Stepwise mutation of a nanobody against a Uma2 family endonuclease

The target was a Uma2 family endonuclease from Cyanophyceae, possibly a single domain of the full protein. Its binding site comprised part of a helix, the loop following it, and nearby strand and loop residues.

Target sequence: MIALSDKTPMSFDEFVEWYPEDAEHRYELKRGVVIEMPKPRGKHSRVAGDLAYELGSAIRQVHQPWFIPKECLLKIADDTGYEPDIVVLDAAFISDEPRWERESIITSGQSIKLAVEVVSTNWRTDYLIKMADYEAMGIPEYWILGAT

Starting nanobody (VHH) sequence: QVQLQESGGGLVQAGGSLRLSCAASGRTYIIRIVGWFRKAPGKEREFVAAINLDNGSTYYADSVKGRFAFSRDNAKNTVYLQMNSLKPEDTAVYYCVAAVFRFVDDSPERAYAYWGQGTQVTVSS

The two are predicted to dock like this:
């Protein structure tokens, strides 16, 4: 949640080219502004991990070719890219993703079944903006969950 | 893990009423939809009703529309199915079910990852 603004807004492609290969931090692009994401605290990390396990179990019950990647970047718009805490992808659409194989980038809401943000106990207006962006991308389901 | 516990089944005369309860425990925050299926002797398991916990929308099978209704107690993580005007054809084991993912063009039964143990409802003539 720390802005690392260059003085000039970045495009999504410029953000991907800028992204450090050996990055110590995760970054998002919000309307042209690079945001350094804070490292998850132990509680956040455990909640996200436990949730990914439960979602994986539920995926097996629905008999769909869905999976949870360790990491991926979503191209929301030409100036916006998010990396949700958890994303459920549909393998049936992955071969149509032009940037998946080399860059782990998802560009179409058709490829996504669920996006999850694990947040502190306090909601922020910026997570409501993310929900609106996920809706506009056509993601069928998205969650904002408290870490406690 | 999510556990579902049904209650409220039993024997009732035709035209009578019962209220089924489904209490959820465990990691209940992942549940998006709660519903009911039923299995009658000699019949396939069939969808009865579902409620979307995010927006409160309810869905009923045609055979129970107007007779069955949901209510919920969020403080207790419990949903209720009020069953009125019961008929002998409603006799079945009723299973509380829960889905993690909303219905999206898939079989309703397959969408439900968690199943209760079932409660018997018997409607006598």
């Amino acid at each position: 949640m720390i802005a690392l603004s260059d003085k000039t807004p970045m495009s999504f492609d410029e953000f991907v080219e800028w992204y450090p290969e050996d990055a110590e931090h995760r970054y998002e692009l919000k309307r042209g502004v690079v945001i350094e994401m804070p490292k998850p605290r132990g509680k956040h990390s455990r909640v996200a991990g436990d949730l990914a396990y439960e979602l994986g179990s539920a995926i097996r019950q629905v008999h769909q070719p869905w999976f949870i990647p360790k990491e991926c970047l979503l191209k929301i718009a030409d100036d916006t890219g998010y990396e949700p805490d958890i994303v459920v992808l549909d393998a049936a659409f992955i071969s149509d993703e032009p940037r998946w194989e080399r860059e782990s980038i998802i560009t179409s809401g058709q490829s996504i079944k669920l996006a999850v943000e694990v947040v502190s106990t306090n909601w922020r207006t910026d997570y409501l903006i993310k929900m609106a962006d996920y809706e506009a991308m056509g993601i069928p389901e998205y969650w904002i969950l408290g870490a406690t | 893990q999510v556990q579902l516990q049904e209650s409220g089944g039993g024997l009732v005369q035709a035209g009578g009423s019962l209220r089924l309860s489904c209490a959820a425990s465990g990691r209940t925050y992942i549940i998006r939809i709660v519903g009911w299926f039923r299995k009658a002797p000699g019949k396939e398991r069939e969808f009865v009703a579902a409620i979307n916990l995010d927006n409160g929308s309810t869905y009923y099978a045609d055979s129970v529309k107007g007779r069955f209704a949901f209510s919920r107690d969020n403080a207790k993580n419990t949903v209720y199915l009020q069953m009125n005007s019961l008929k002998p054809e409603d006799t079945a084991v009723y299973y509380c079910v829960a889905a993690v993912f909303r219905f999206v063009d898939d079989s309703p039964e397959r969408a439900y990852a968690y199943w209760g143990q079932g409660t018997q409802v018997t409607v006598s003539s």

All structures and effects on binding were computed, and none was measured. Residues were numbered sequentially along each chain, without an antibody numbering scheme. Each step mutated the best nanobody so far, called the parent sequence, and was judged against it. The starting nanobody could not be placed reliably on the target.

The first step, R27→K/P108→D/A111→D, was predicted to improve binding. The nanobody now adopted a defined pose, in which K27 of CDR1 formed a salt bridge with target D50 and lay against target E54, an acidic patch suited to a basic side chain. In CDR3, D108 made no lasting contact and D111 only grazed target V62 and Q64. The original arginine was also basic, so the salt bridge alone did not explain the gain. All three mutations were kept.

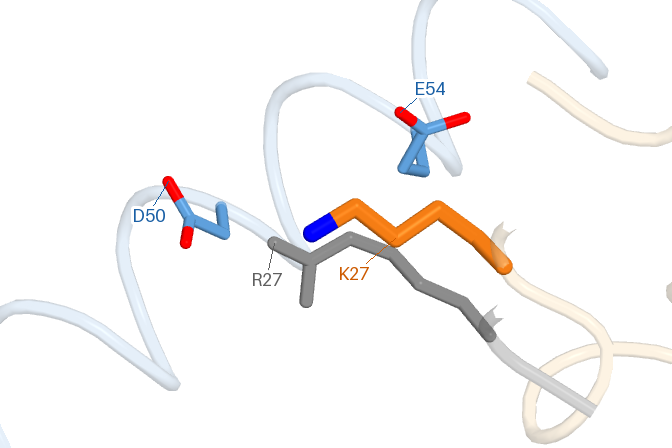
R27→K beside target D50 and E54, with the old side chain in gray, the new one in orange and target residues in blue. Each close-up shows one of several predicted models, with close polar atoms joined by dashes; some don't hold up in repeat predictions, and the text doesn't count them.

With R32→V/R102→Q/Y114→L, predicted affinity fell sharply, and the parent sequence was retained. Nanobody R32 had rested on target W143, R102 had engaged target E141 through packing, a salt bridge and a backbone hydrogen bond, and Y114 had brushed target E54 and A58. The variant had no reliable pose. A short valine may have failed to reach the tryptophan ring as arginine did, although the three effects could not be separated.

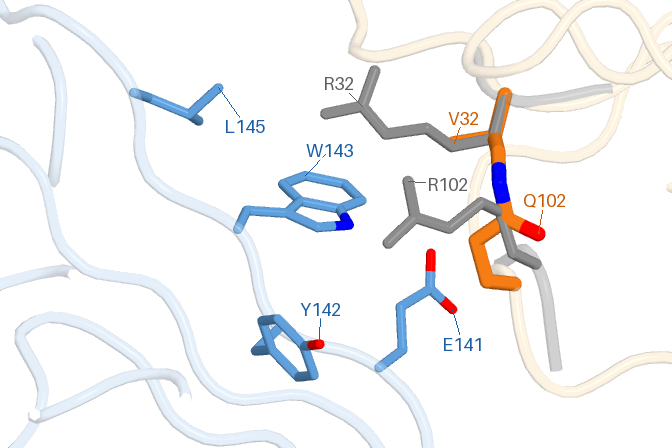
R102→Q and R32→V overlaid on the parent pose, with target E141, Y142, W143 and L145.

F103→S/A113→N scored above the parent sequence and replaced it. Nanobody F103 had packed against target P140, whereas S103 had no stable partner. N113 preserved the packing of alanine on target A58, and its amide formed hydrogen bonds to the A58 backbone and to target Q61. Elsewhere, nanobody K27 gained a salt bridge with target E54, and nanobody F101 reached target A58. These additions along the helix may have outweighed the lost aromatic contact.

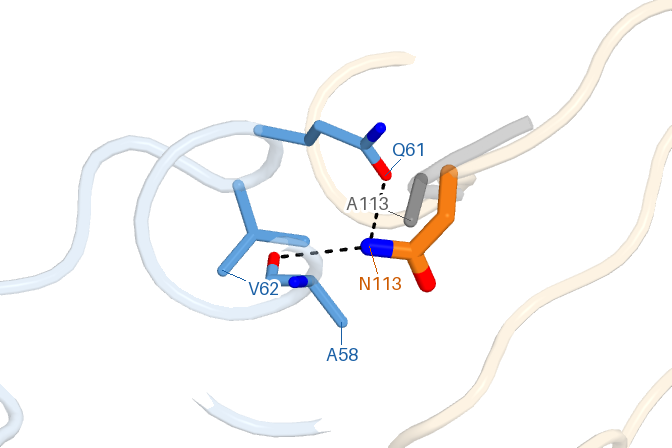
A113→N with target A58, Q61 and V62.

The next step, R102→A/N113→A, was predicted to stabilize the complex and was carried forward. Nanobody position 102 gave up its salt bridge and packing with target E141 but kept the backbone hydrogen bond, while the restored A113 again lay against target A58 and Q61. Nanobody Y29 gained contact with target L51, and F101 exchanged target A58 for V88 and L114. Salt bridges from nanobody K27 to target E54 and from nanobody R32 to target E141 also disappeared. The result suggested that hydrophobic packing was worth more here than these charge pairs, which must compete with water.

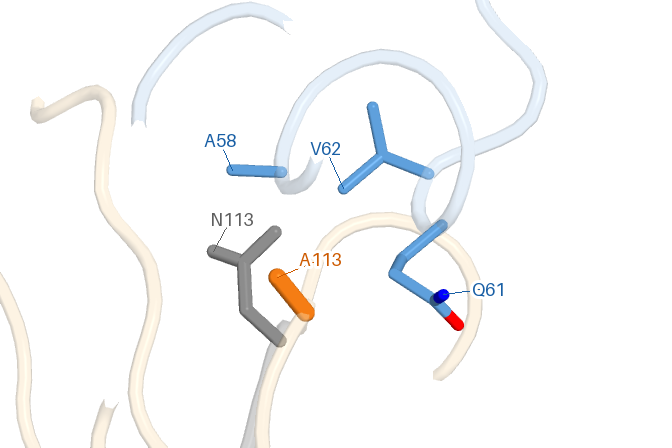
N113→A with target A58, Q61 and V62.

V100→G/D111→M was predicted to impair binding severely and was discarded. Nanobody V100 had packed against target A58 and D111 had formed a hydrogen bond to target Q64, but no dependable complex emerged after mutation. Glycine removed a hydrophobic side chain and probably loosened CDR3, while methionine was a poor substitute for a hydrogen-bonding carboxylate. Either could have caused the loss.

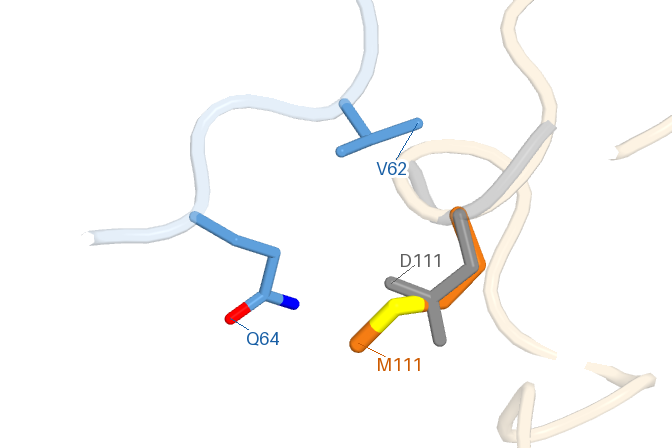
D111→M superimposed on the parent pose, near target V62 and Q64.

The single mutation D106→Y raised predicted affinity and entered the parent sequence. Neither aspartate nor tyrosine at this CDR3 position touched the target consistently, and the only change noted elsewhere was the loss of a hydrogen bond from nanobody S103 to target K113. The contacts therefore did not account for the improvement.

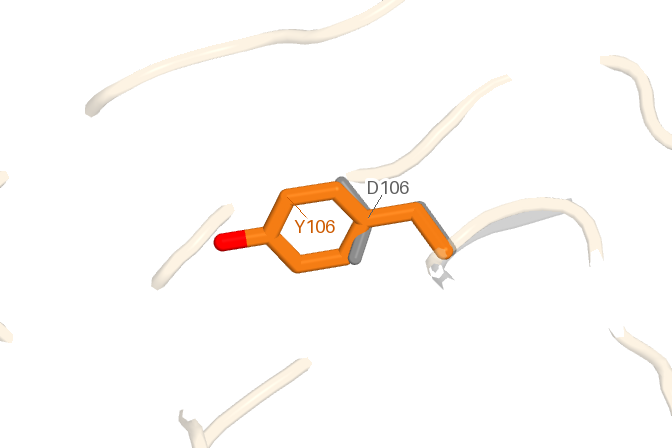
D106→Y, with no target residue near enough to be drawn.

F101→L scored far below the parent sequence and was not adopted. Nanobody F101 had occupied a largely hydrophobic pocket formed by target I59, W66, V88, K113 and L114, and the leucine variant could not be placed with confidence. Leucine preserved the nonpolar character but was smaller and lacked the flat ring, so in this version of CDR3 it may have filled the pocket inadequately.

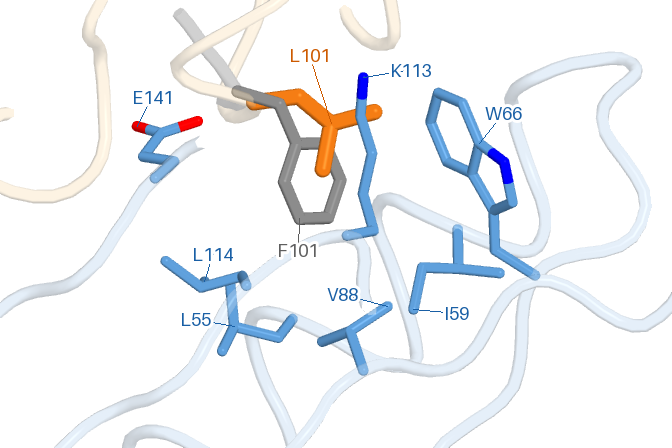
F101→L overlaid on the parent pose, among target L55, I59, W66, V88, K113, L114 and E141.

Y29→S/A102→G/R110→F was expected to hurt binding greatly, leaving the parent sequence unchanged. Nanobody Y29 had made marginal contact with target L51, the A102 backbone had bonded to target E141, and R110 had both packed against target H63 and shared a main-chain hydrogen bond with it. The variant lacked a defined pose. Backbone bonds can in principle survive such substitutions, so added loop flexibility or altered side-chain packing were plausible causes.

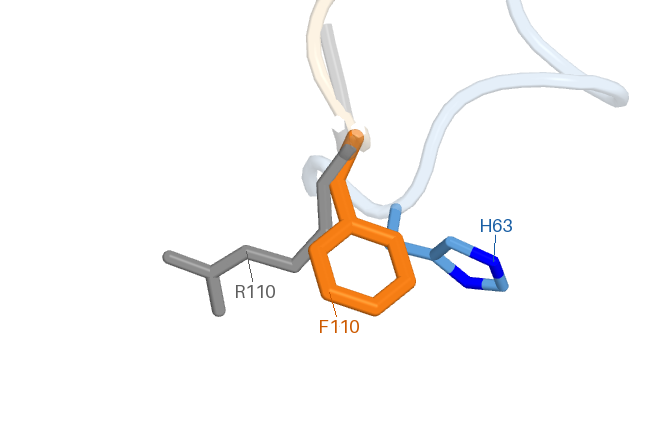
R110→F superimposed on the parent pose, next to target H63.

Predicted affinity also dropped steeply with I30→K/S103→L, which was rejected. In the parent sequence, nanobody I30 lay against target E54 and the S103 backbone formed hydrogen bonds to target K113 and E141. Although a lysine near E54 might have seemed complementary, no convincing binding mode remained. The bulk of leucine was not a sufficient explanation either, because phenylalanine had been accommodated at position 103 earlier.

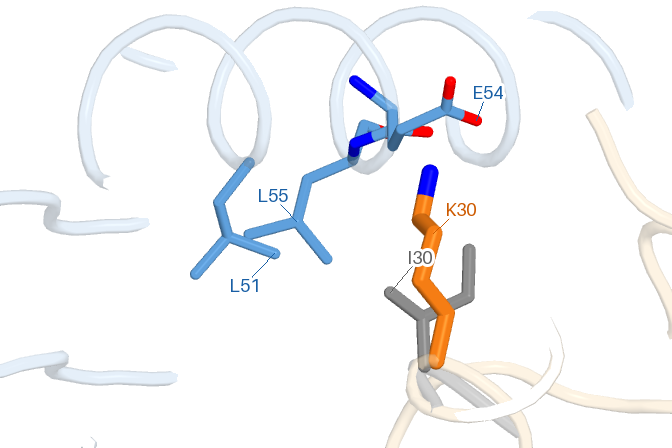
I30→K overlaid on the parent pose, with target L51, E54 and L55.

Y29→V/S103→E was predicted to destabilize the complex strongly and was set aside. The light contact of nanobody Y29 with target L51 and the backbone bonds of S103 gave way to an uncertain pose. A glutamate at position 103 might have paired with target K113, but it could equally have been repelled by target E141. Its effect was not distinguishable from that of losing the tyrosine.

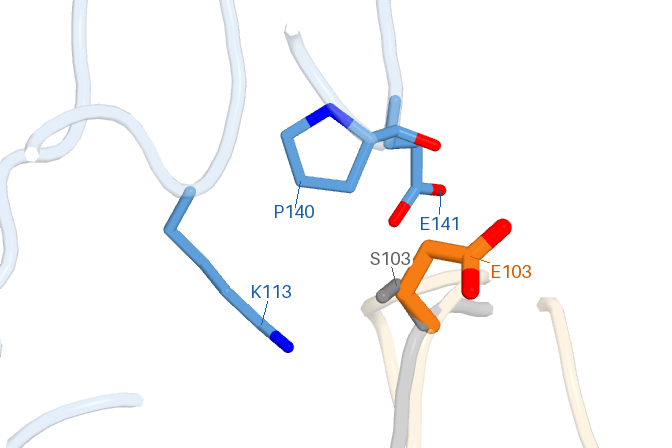
S103→E placed on the parent pose, with target K113, P140 and E141.

A102→P/R110→T ranked far below the parent sequence, which again stood. Both nanobody positions had supplied backbone hydrogen bonds, A102 to target E141 and R110 to target H63, and the variant did not dock reliably. Proline lacks an amide hydrogen and restricts the main chain, so it may have disrupted the pairing with E141. The shorter, branched threonine may also have packed less well against H63.

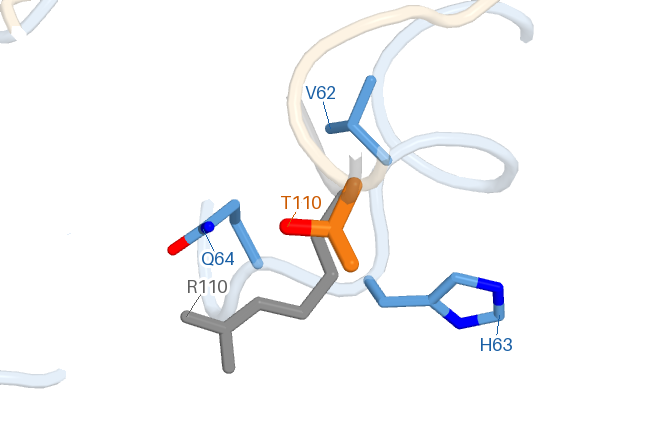
R110→T with target V62, H63 and Q64.

A large fall in predicted affinity followed A113→V/Y114→L, and neither mutation was kept. Both original nanobody residues had packed against A58 on the target helix, whereas the variant had no well-defined placement. Hydrophobicity alone thus appeared insufficient at this surface. Asparagine had been tolerated at position 113, which pointed to the branching of valine or the loss of the tyrosine ring more than to a simple size limit.

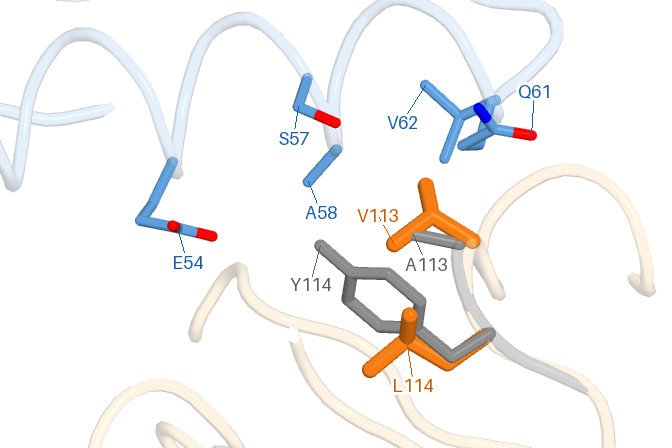
A113→V and Y114→L overlaid on the parent pose, with target E54, S57, A58, Q61 and V62.

R32→Y/F101→V/V104→E was predicted to impair binding markedly and was dropped. Nanobody R32 had contacted target W143, F101 had filled the hydrophobic pocket, and V104 had just reached target K113. No trustworthy pose survived. Valine was possibly too small for the pocket, and glutamate placed a charge near its rim, but the replacement of R32 could also have contributed.

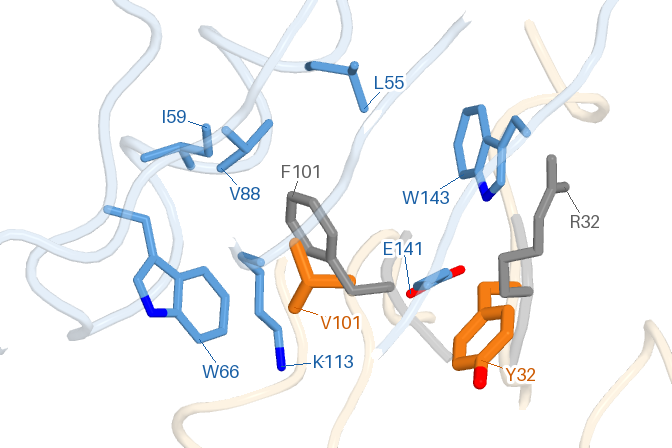
F101→V and R32→Y superimposed on the parent pose, with target L55, I59, W66, V88, K113, E141 and W143.

N55→S/F101→L/V104→I scored above the parent sequence and was adopted. Nanobody L101 packed against target W66, K113 and L114, without the contacts phenylalanine had made to I59 and V88. The faint contact of nanobody position 104 shifted from target K113 to W66, while position 55 in CDR2 had no steady partner before or after. Nanobody V100 gained packing on target L55, and S103 gained a hydrogen bond to the backbone of target P140. Because F101→L alone had scored so poorly, its outcome depended on one or both accompanying mutations. Isoleucine may have helped the loop settle around the smaller leucine, although a role for S55 was not excluded.

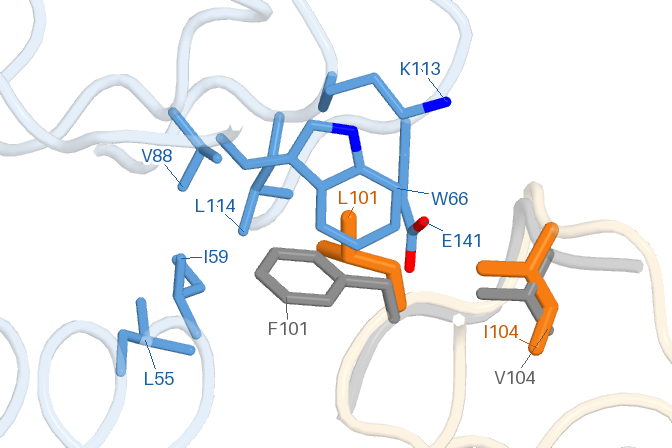
F101→L and V104→I among target L55, I59, W66, V88, K113, L114 and E141.

I30→H/R32→V/D108→K was expected to hurt binding severely and was not retained. Nanobody I30 and R32 had packed against target E54 and W143, respectively, and D108 had skimmed target Q64. The variant could not be positioned reliably. Every step that replaced R32 had lost the pose, consistent with a need for its tryptophan contact, but none had changed it alone.

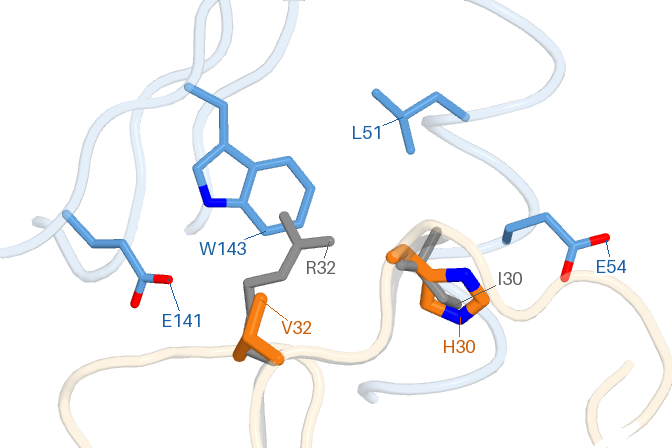
I30→H and R32→V overlaid on the parent pose, with target L51, E54, E141 and W143.

The best design carried R27→K/N55→S/F101→L/R102→A/F103→S/V104→I/D106→Y/P108→D/A111→D. It scored far above the starting nanobody, and its interface was predicted with confidence.

Final nanobody sequence: QVQLQESGGGLVQAGGSLRLSCAASGKTYIIRIVGWFRKAPGKEREFVAAINLDSGSTYYADSVKGRFAFSRDNAKNTVYLQMNSLKPEDTAVYYCVAAVLASIDYSDERDYAYWGQGTQVTVSS

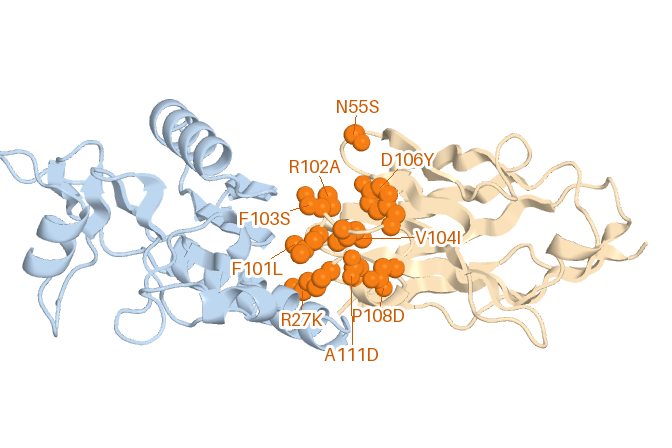
The final complex, with the target in pale blue, the nanobody in pale orange and side chains that differ from the start as orange spheres.

Overall, the predictions favored a binder whose CDR3 supplied fitted hydrophobic contacts: V100 against target L55 and A58, A113 and Y114 against target A58, and a large nonpolar residue at position 101 against target W66, K113 and L114. Phenylalanine served there, as did leucine when accompanied by S55 and I104. Hydrogen bonds flanked this core, from the small A102 and S103 to target E141 and P140, and from R110 and D111 to target H63 and Q64. In CDR1, the favored arrangement placed K27 and I30 on target E54, Y29 on target L51 and the long R32 side chain on target W143, while framework Q1 bonded to target E54 and S57. Tyrosine was preferred to aspartate at nanobody position 106 without an evident contact, and salt bridges to target E141 were dispensable.

The predictions disfavored shrinking nanobody position 101 on its own. With less certainty, since these mutations came only in combinations, they also argued against glycine or proline beside that position, leucine or glutamate at 103, and replacement of Y29, I30, R32, R110, D111 or Y114.